# Minibinder substitutions against a DNA methyltransferase of the repair type

The target was methylated-DNA--protein-cysteine methyltransferase from Enterobacterales.

Target sequence: MNYSQFKTPQGQMFILFDDSFVHGVYFDGQKYLPDFRQHQELNNHPVLERARQQLQAYFSGESDGFDFPLAVRGTPFQQAVWQALSEIPCGETCTYMAVALKVGNPKGVRAVAQAIGHNPWSVVIPCHRVIGSSGKLTGYAGGIDRKAWLLKREGADIPL

Starting binder sequence: QGRGSRSARRDPRRDEVRLIFFLKVEPDGLLFFQARYPIDASEGERERALAHIREFIAGNADLERQFERLLGRAYARLAR

Predicted complex (target, then binder):
Amino acid sequence: MNYSQFKTPQGQMFILFDDSFVHGVYFDGQKYLPDFRQHQELNNHPVLERARQQLQAYFSGESDGFDFPLAVRGTPFQQAVWQALSEIPCGETCTYMAVALKVGNPKGVRAVAQAIGHNPWSVVIPCHRVIGSSGKLTGYAGGIDRKAWLLKREGADIPL
Amino acid sequence: QGRGSRSARRDPRRDEVRLIFFLKVEPDGLLFFQARYPIDASEGERERALAHIREFIAGNADLERQFERLLGRAYARLAR
């Protein structure tokens, strides 16, 4: 598979992609980062250019949305959770319990949180928009400081 | 009432529609697509915003059926 990297105000990011789809978007140093030694660096490709341009527009504040396609792989439960995350609008937040209820597993908040943390498309599938019931940010694969920055950039109303 | 945030000031945003599609691919995959267009977009502008999805799924009858079903549901929600 191919990858590329670029700088953002929140550090270096990586894009994992093939000829048609984005397979992952990652912050440098995040949890669950792939081993890019197994992939080819490719810095000039239409799939990459579309994704990079839209991510750069997001970080600059010019745009809040993405329209490039993702190849989604995971367990049926992970896919259900990630689909629920994708529905949280920019500038809004959801609790872990609200996500658990939406996917029909109200007793499985811990499992929901684990699936959220394994989201391979940082920013694009908005796992940063899920917060604790008390308003705490709790965790983020890219780090709590990045989560806070993303929510502030989106204009979300978060407690300090 | 919206998310009453005052933190960011930029050029006024146009009101936009955002459409989200998860299409099932056998055996156990999903494809995720998004499209965005202005809330006052013409039918032609909306179809241009969907063109990348239609081009990708062209010739795959199952993906085309899934997409048309999801798009119809999205338009029904927007018509309220």

Nothing was measured in the lab: all structures were predicted, and each effect was judged from the model's assessment of the interface.

## The helix contact and the strands facing target S86 and F66

The first mutant, F56A, shortened a phenylalanine in the binder's helix that only grazed target S20. The substitution was predicted to be tolerated, and the starting sequence remained the working design. A56 rested against target F21, while binder F32 gained a contact with target I125 and binder R18 no longer lay near target R129. The ring at position 56 seemed to contribute little.

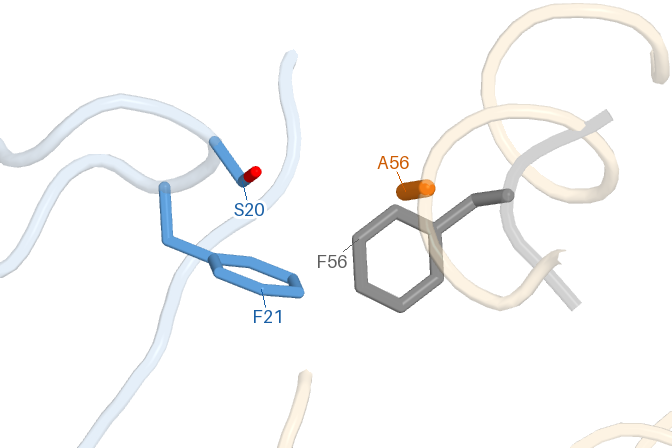
F56A beside target S20 and F21, with the old side chain in gray, the new one in orange and target residues in blue. Only one of the repeated predictions is pictured each time, with dashes for its possible hydrogen bonds; some don't hold up in repeat predictions, and the text doesn't count them.

R18M+R36K replaced two binder arginines. R18, on strand 2, hydrogen-bonded to the backbone of target S86 and lay near the like charge of target R129; R36, on strand 3, leaned on target G65. This mutant was a poorer predicted binder. The model could not place it reliably, so no contacts explained the loss, and neither substitution could be singled out.

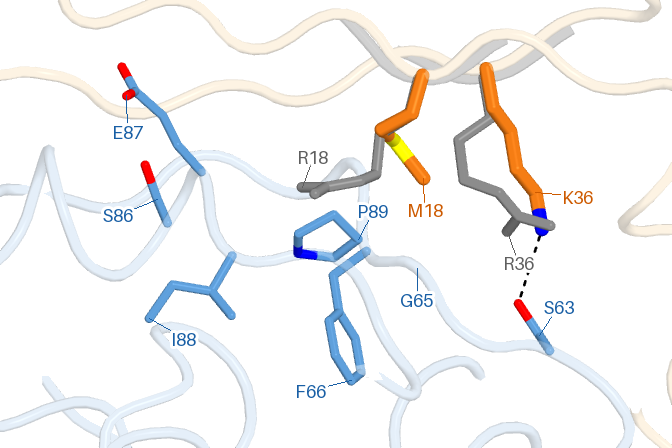
R18M+R36K, with target residues including G65, F66 and S86.

R18H changed only the arginine that bonded to the backbone of target S86. It ranked about level with the working design and was not kept. The histidine merely brushed target S86, which suggested that the hydrogen bond was dispensable, or that its loss was offset by less repulsion from target R129.

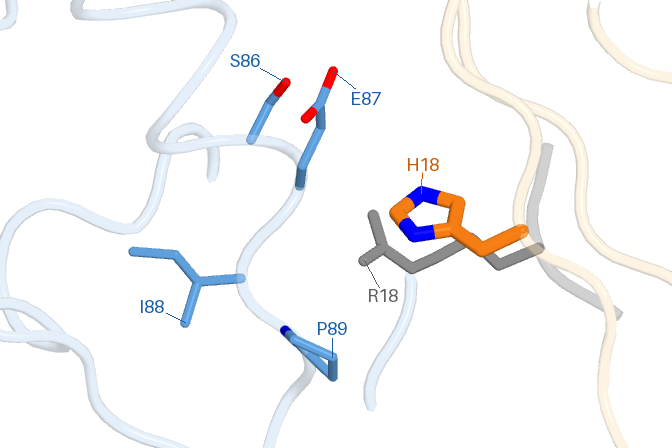
R18H with target S86, E87, I88 and P89.

In F22T+R36Q, the binder's strand 2 phenylalanine, which lay against target Q83 and S86, was changed along with the arginine beside target G65. By the model, the mutant was far less likely to bind. No dependable pose emerged. Threonine may have been too small to cover the target helix as the ring had, although the change at binder position 36 could also have mattered.

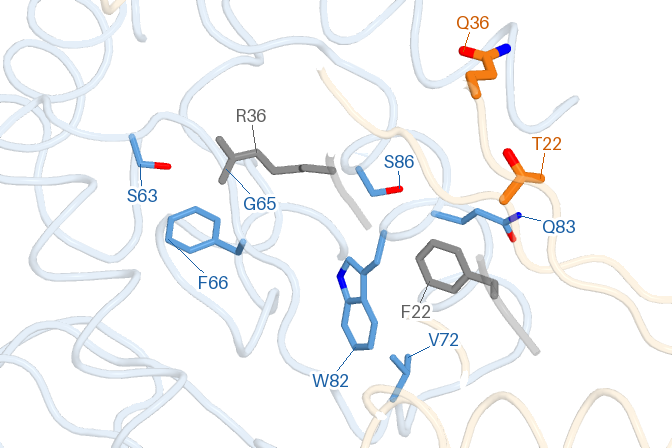
F22T+R36Q laid onto the working design's pose, with target G65, F66, Q83 and S86 among the residues drawn.

F22R+Q34E again replaced the ring on target Q83 and S86, together with binder Q34, a strand 3 residue that touched target F66 and hydrogen-bonded to its backbone. The pair was predicted to be severely damaging, and the binder's position became uncertain. Placing charges at two contact sites that had held neutral residues was a plausible cause, since a charged group pays heavily for giving up its water.

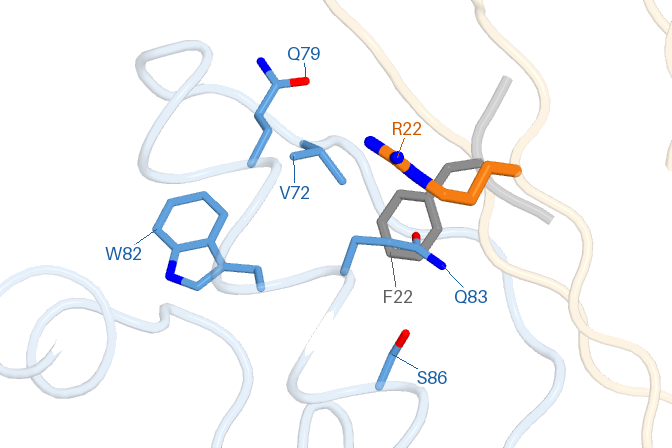
F22R with target V72, Q79, W82, Q83 and S86.

Q34R altered the glutamine at target F66 on its own. The mutant ranked lower, and the model settled on no trustworthy arrangement. Arginine is longer than glutamine and positively charged, so it may have fitted poorly where the neutral amide had reached the target backbone.

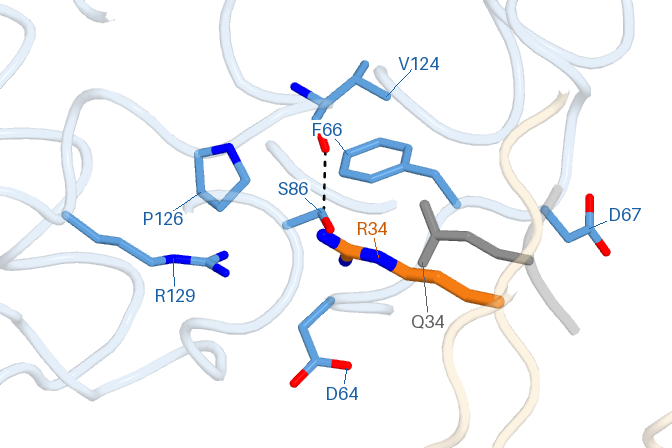
Q34R with target residues including D64, F66, V124 and R129.

## Around the strand pairing at target L70 to R73

L30A trimmed a leucine on binder strand 3 that shared a backbone hydrogen bond with target V72 and pressed against target V72 and Q79. The mutant was a far better predicted binder and became the working design. A30 kept the backbone bond, while binder F22 now reached target V72 and Q79 and binder R13 met target D64. Binder D28 lost its bond to target Q79, and binder R18 was no longer close to target R129. The leucine had probably crowded the pairing strands, and a methyl group may have let F22 settle onto the same surface.

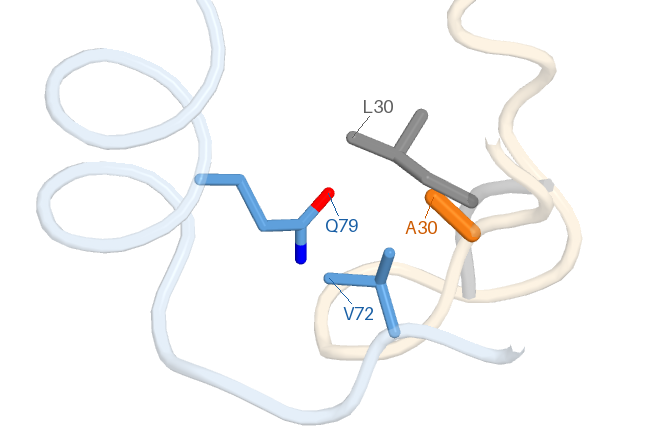
L30A with target V72 and Q79.

R9H, made on the L30A background, changed a strand 1 residue that had no consistent partner on the target. The ranking hardly moved, and the substitution was not carried forward. Histidine found no regular partner either, as might be expected of a side chain outside the interface. Binder F56 lost a contact with target P69 at no evident cost.

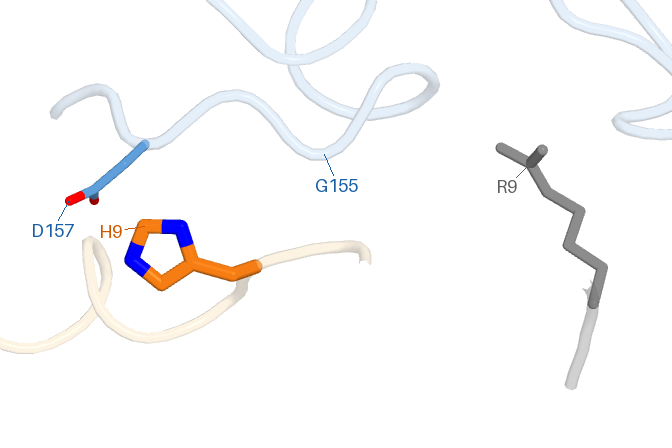
R9H with target G155 and D157, the earlier binder laid onto the new pose.

E26D shortened an acidic side chain on strand 2 that lightly touched target R73. By the model, this mutant was about as likely to bind as the working design, which stayed unchanged. D26 formed a salt bridge with target R73, and the backbone of binder D28 bonded to that arginine too. However, binder R13 lost its packing and salt bridge with target D64, and binder F22 parted from target Q79, so gains and losses may have cancelled.

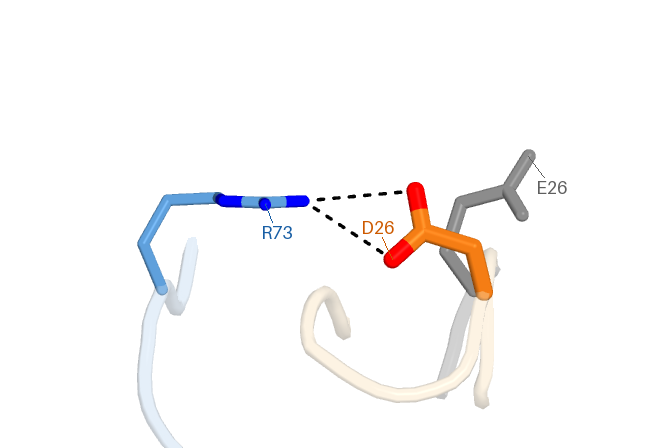
E26D with target R73.

A30E put glutamate in place of the alanine whose backbone paired with target V72. It ranked far lower and yielded no reliable pose. Taken with the leucine result, this suggested that binder position 30 had little room for a long side chain, and partly burying a charge there probably added to the cost.

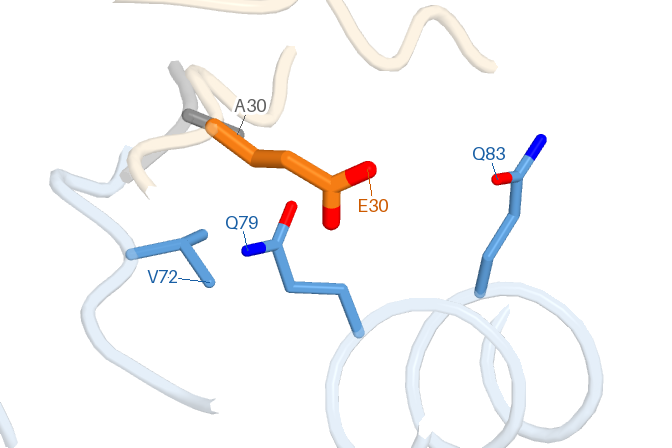
A30E laid onto the working design's pose, with target V72, Q79 and Q83.

L31T+F56D changed a strand 3 leucine that rested on target F21 and the helix phenylalanine, which in this working design touched target S20 and P69. The result was a much poorer predicted binder that the model could not dock with confidence. Both substitutions brought polar groups toward the hydrophobic patch at target F21 and P69. That likely weakened the packing, though their separate shares were unknown.

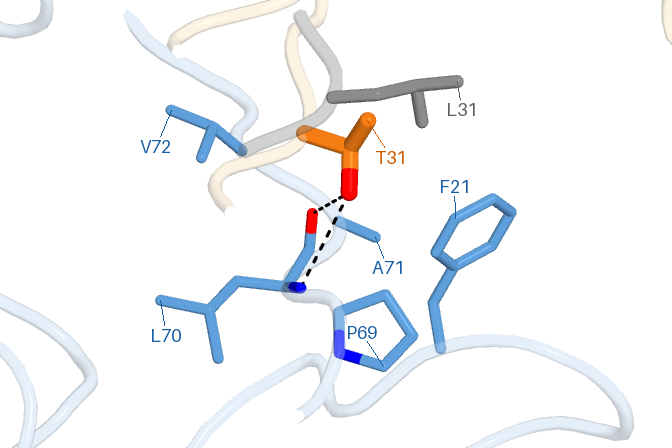
L31T with target F21 and P69 through V72.

R6Y+G29E replaced a strand 1 arginine that had no lasting target contact and a strand 3 glycine that skimmed target V72, R73, G74 and Q79. The pair was predicted to be advantageous and joined L30A in the working design. E29 made a salt bridge with target R73, whereas Y6 only grazed target Q83. Strand 1 also engaged, with binder S5 hydrogen-bonding to target Q83 and binder S7 and R9 touching target E87 and P89, respectively. Binder R13 let go of target D64. The charge pair, the added strand 1 contacts or both could have accounted for the gain, as neither substitution was tested alone.

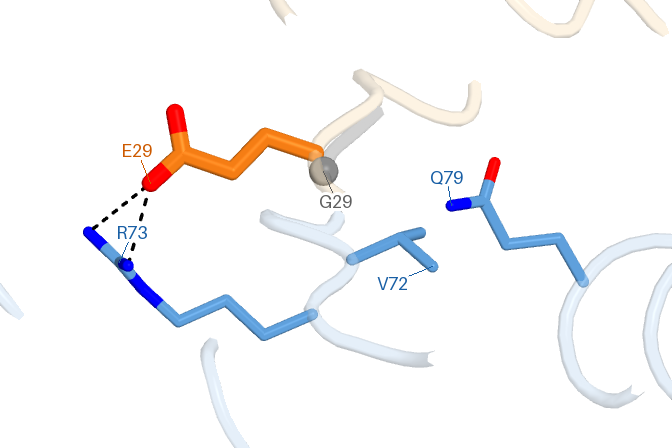
G29E with target V72, R73 and Q79.

## Strand 3 and the loop leading into it

Binder F32 paired its backbone with target L70 and laid its ring against target L70, S86 and I125. Exchanging it for leucine, F32L, was predicted to be tolerated, and the working design kept phenylalanine. L32 held the backbone bond and the packing at target L70 but lost the other contacts, while binder L31 picked up target A71. A medium-sized hydrophobic side chain appeared to be enough here.

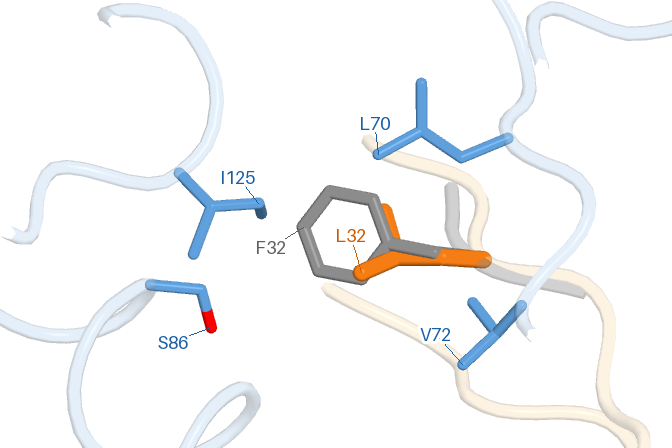
F32L with target L70, V72, S86 and I125.

A30F+Q34F placed rings at two strand 3 positions, the alanine paired with target V72 and the glutamine bonded to the backbone of target F66. The mutant was much less likely to bind, by the model. F30 kept the backbone bond and touched target Q79; F34 lost its hydrogen bond but lay against target F66, D67, L70 and V124. Binder F32 also reached target V72. Elsewhere, binder R18, I20 and P27 lost their links to target S86, E87 and Q79, respectively. The added bulk may have shifted the binder out of its seat, consistent with the other large residues tried at both positions, but neither ring could be blamed alone.

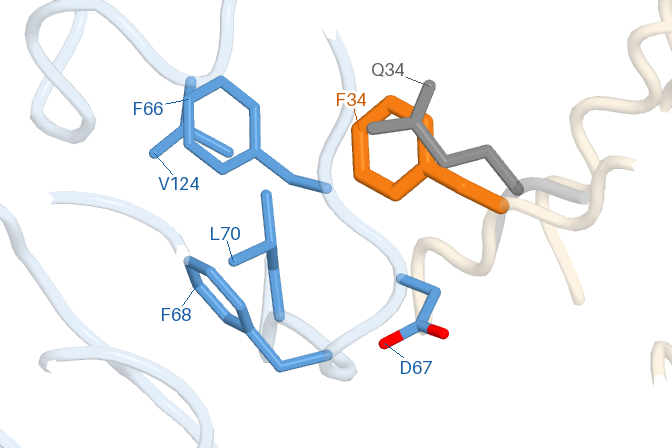
Q34F with target F66, D67, F68, L70 and V124.

D28Y+F32T changed the loop aspartate that touched target G74 and shared a backbone bond with it, plus the ring on target L70, S86 and I125. This mutant ranked far below the working design. Both backbone bonds survived, Y28 extended onto target T75 and P76, and binder L31 gained target A71. T32, though, touched only target L70, and binder I20 lost target E87. Because leucine at position 32 had kept the same partner as threonine without penalty, the lost ring contacts did not explain the drop. Threonine's smaller, more polar side chain or the loop tyrosine may have been responsible.

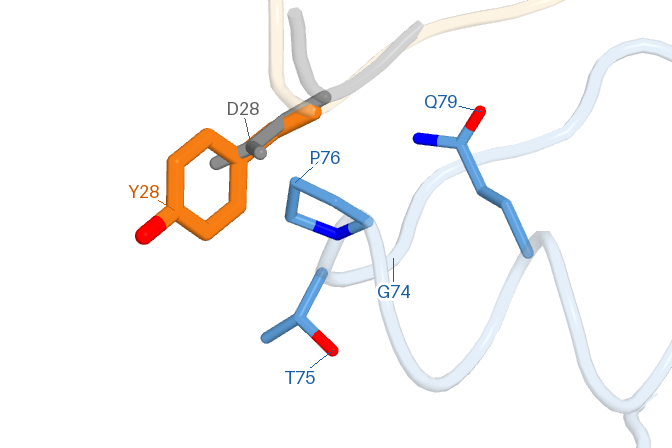
D28Y with target G74, T75, P76 and Q79.

## The flanks at target F21 and Q83

L31P+F56I altered the binder leucine on target F21 and the phenylalanine on target S20 and P69. It was neither a better nor a poorer predicted binder and was not retained. P31 still met target F21, I56 touched target S20, F21 and P69, and binder F32 gained target V72. The contrast with L31T+F56D suggested that this patch accepted varied shapes as long as they were nonpolar.

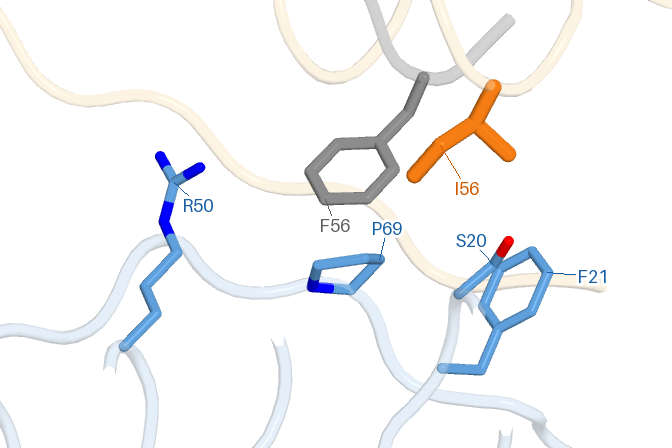
F56I with target S20, F21, R50 and P69.

S5N replaced the strand 1 serine that hydrogen-bonded to target Q83. The mutant ranked about the same, so serine stayed. Asparagine rested against target Q83 without the hydrogen bond, implying that this peripheral bond was worth little or that the packing made up for it.

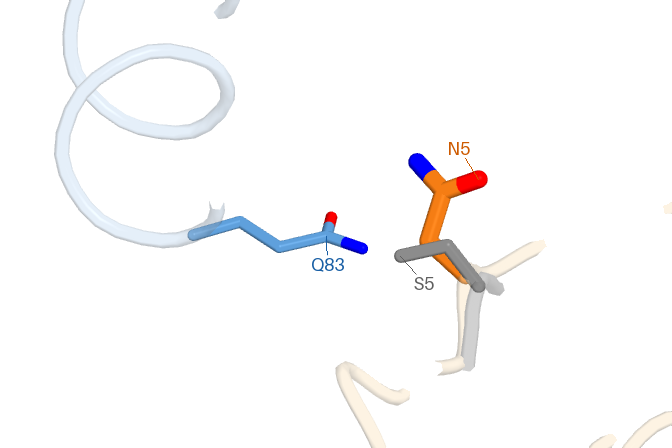
S5N with target Q83.

F56A was made again, now on the working design carrying R6Y+G29E+L30A, where the ring lay against target S20 and P69. This time the mutant ranked higher, and the substitution was kept. A56 touched target F21, just as it had when the same change was neutral in the starting design, so that contact alone did not explain the difference. The intervening substitutions may have seated the binder's helix so that a small side chain fitted better than a ring or an isoleucine.

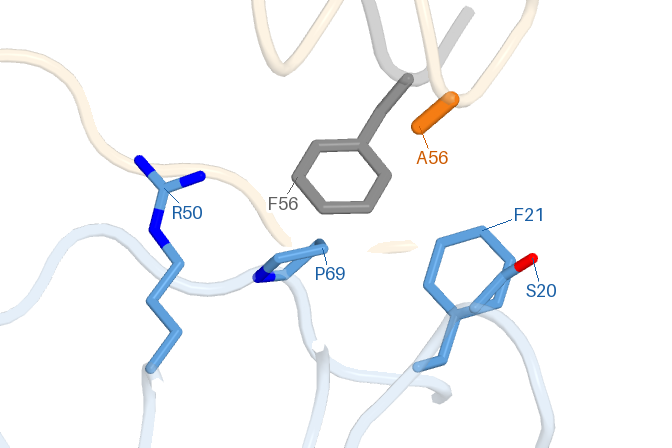
F56A with target S20, F21, R50 and P69.

## The whole interface

The highest-ranked design carried R6Y+G29E+L30A+F56A. It was a far better predicted binder than the start, and its interface was modelled with confidence.

Final binder sequence: QGRGSYSARRDPRRDEVRLIFFLKVEPDEALFFQARYPIDASEGERERALAHIREAIAGNADLERQFERLLGRAYARLAR

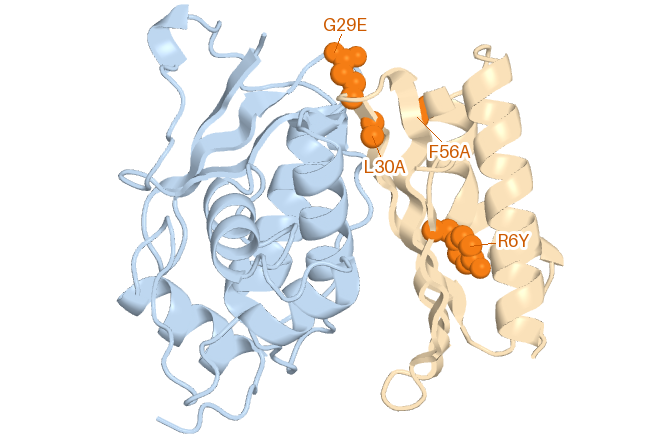
The final complex, with the target in pale blue, the binder in pale orange and side chains that differ from the start as orange spheres.

The predictions favored a binder whose strand 3 paired with the target backbone, through binder positions 30 and 32 to target V72 and L70. Alanine at position 30 gave the largest predicted gain. Around it, the preferred binder side chains were phenylalanine or leucine at 32, phenylalanine at 22 against target V72 and Q83, and glutamine at 34 for the backbone of target F66. The case for F22 rested on double mutants.

On the flanks, the model favored nonpolar residues at binder positions 31 and 56 facing target F21, with alanine best at 56 once the other substitutions were present. Glutamate at binder position 29, opposite target R73, was favored in combination with R6Y. Binder positions 5, 9, 18 and 26 each tolerated the single substitution tried there.

The predictions argued against a bulky or charged residue at binder position 30 and against arginine at 34. Less directly, the paired substitutions warned against polar replacements at binder positions 22, 31, 32 and 56, and against changing R36. Extra contacts alone did not make a better predicted binder, and the model tended to prefer side chains that left room for the strands to pair.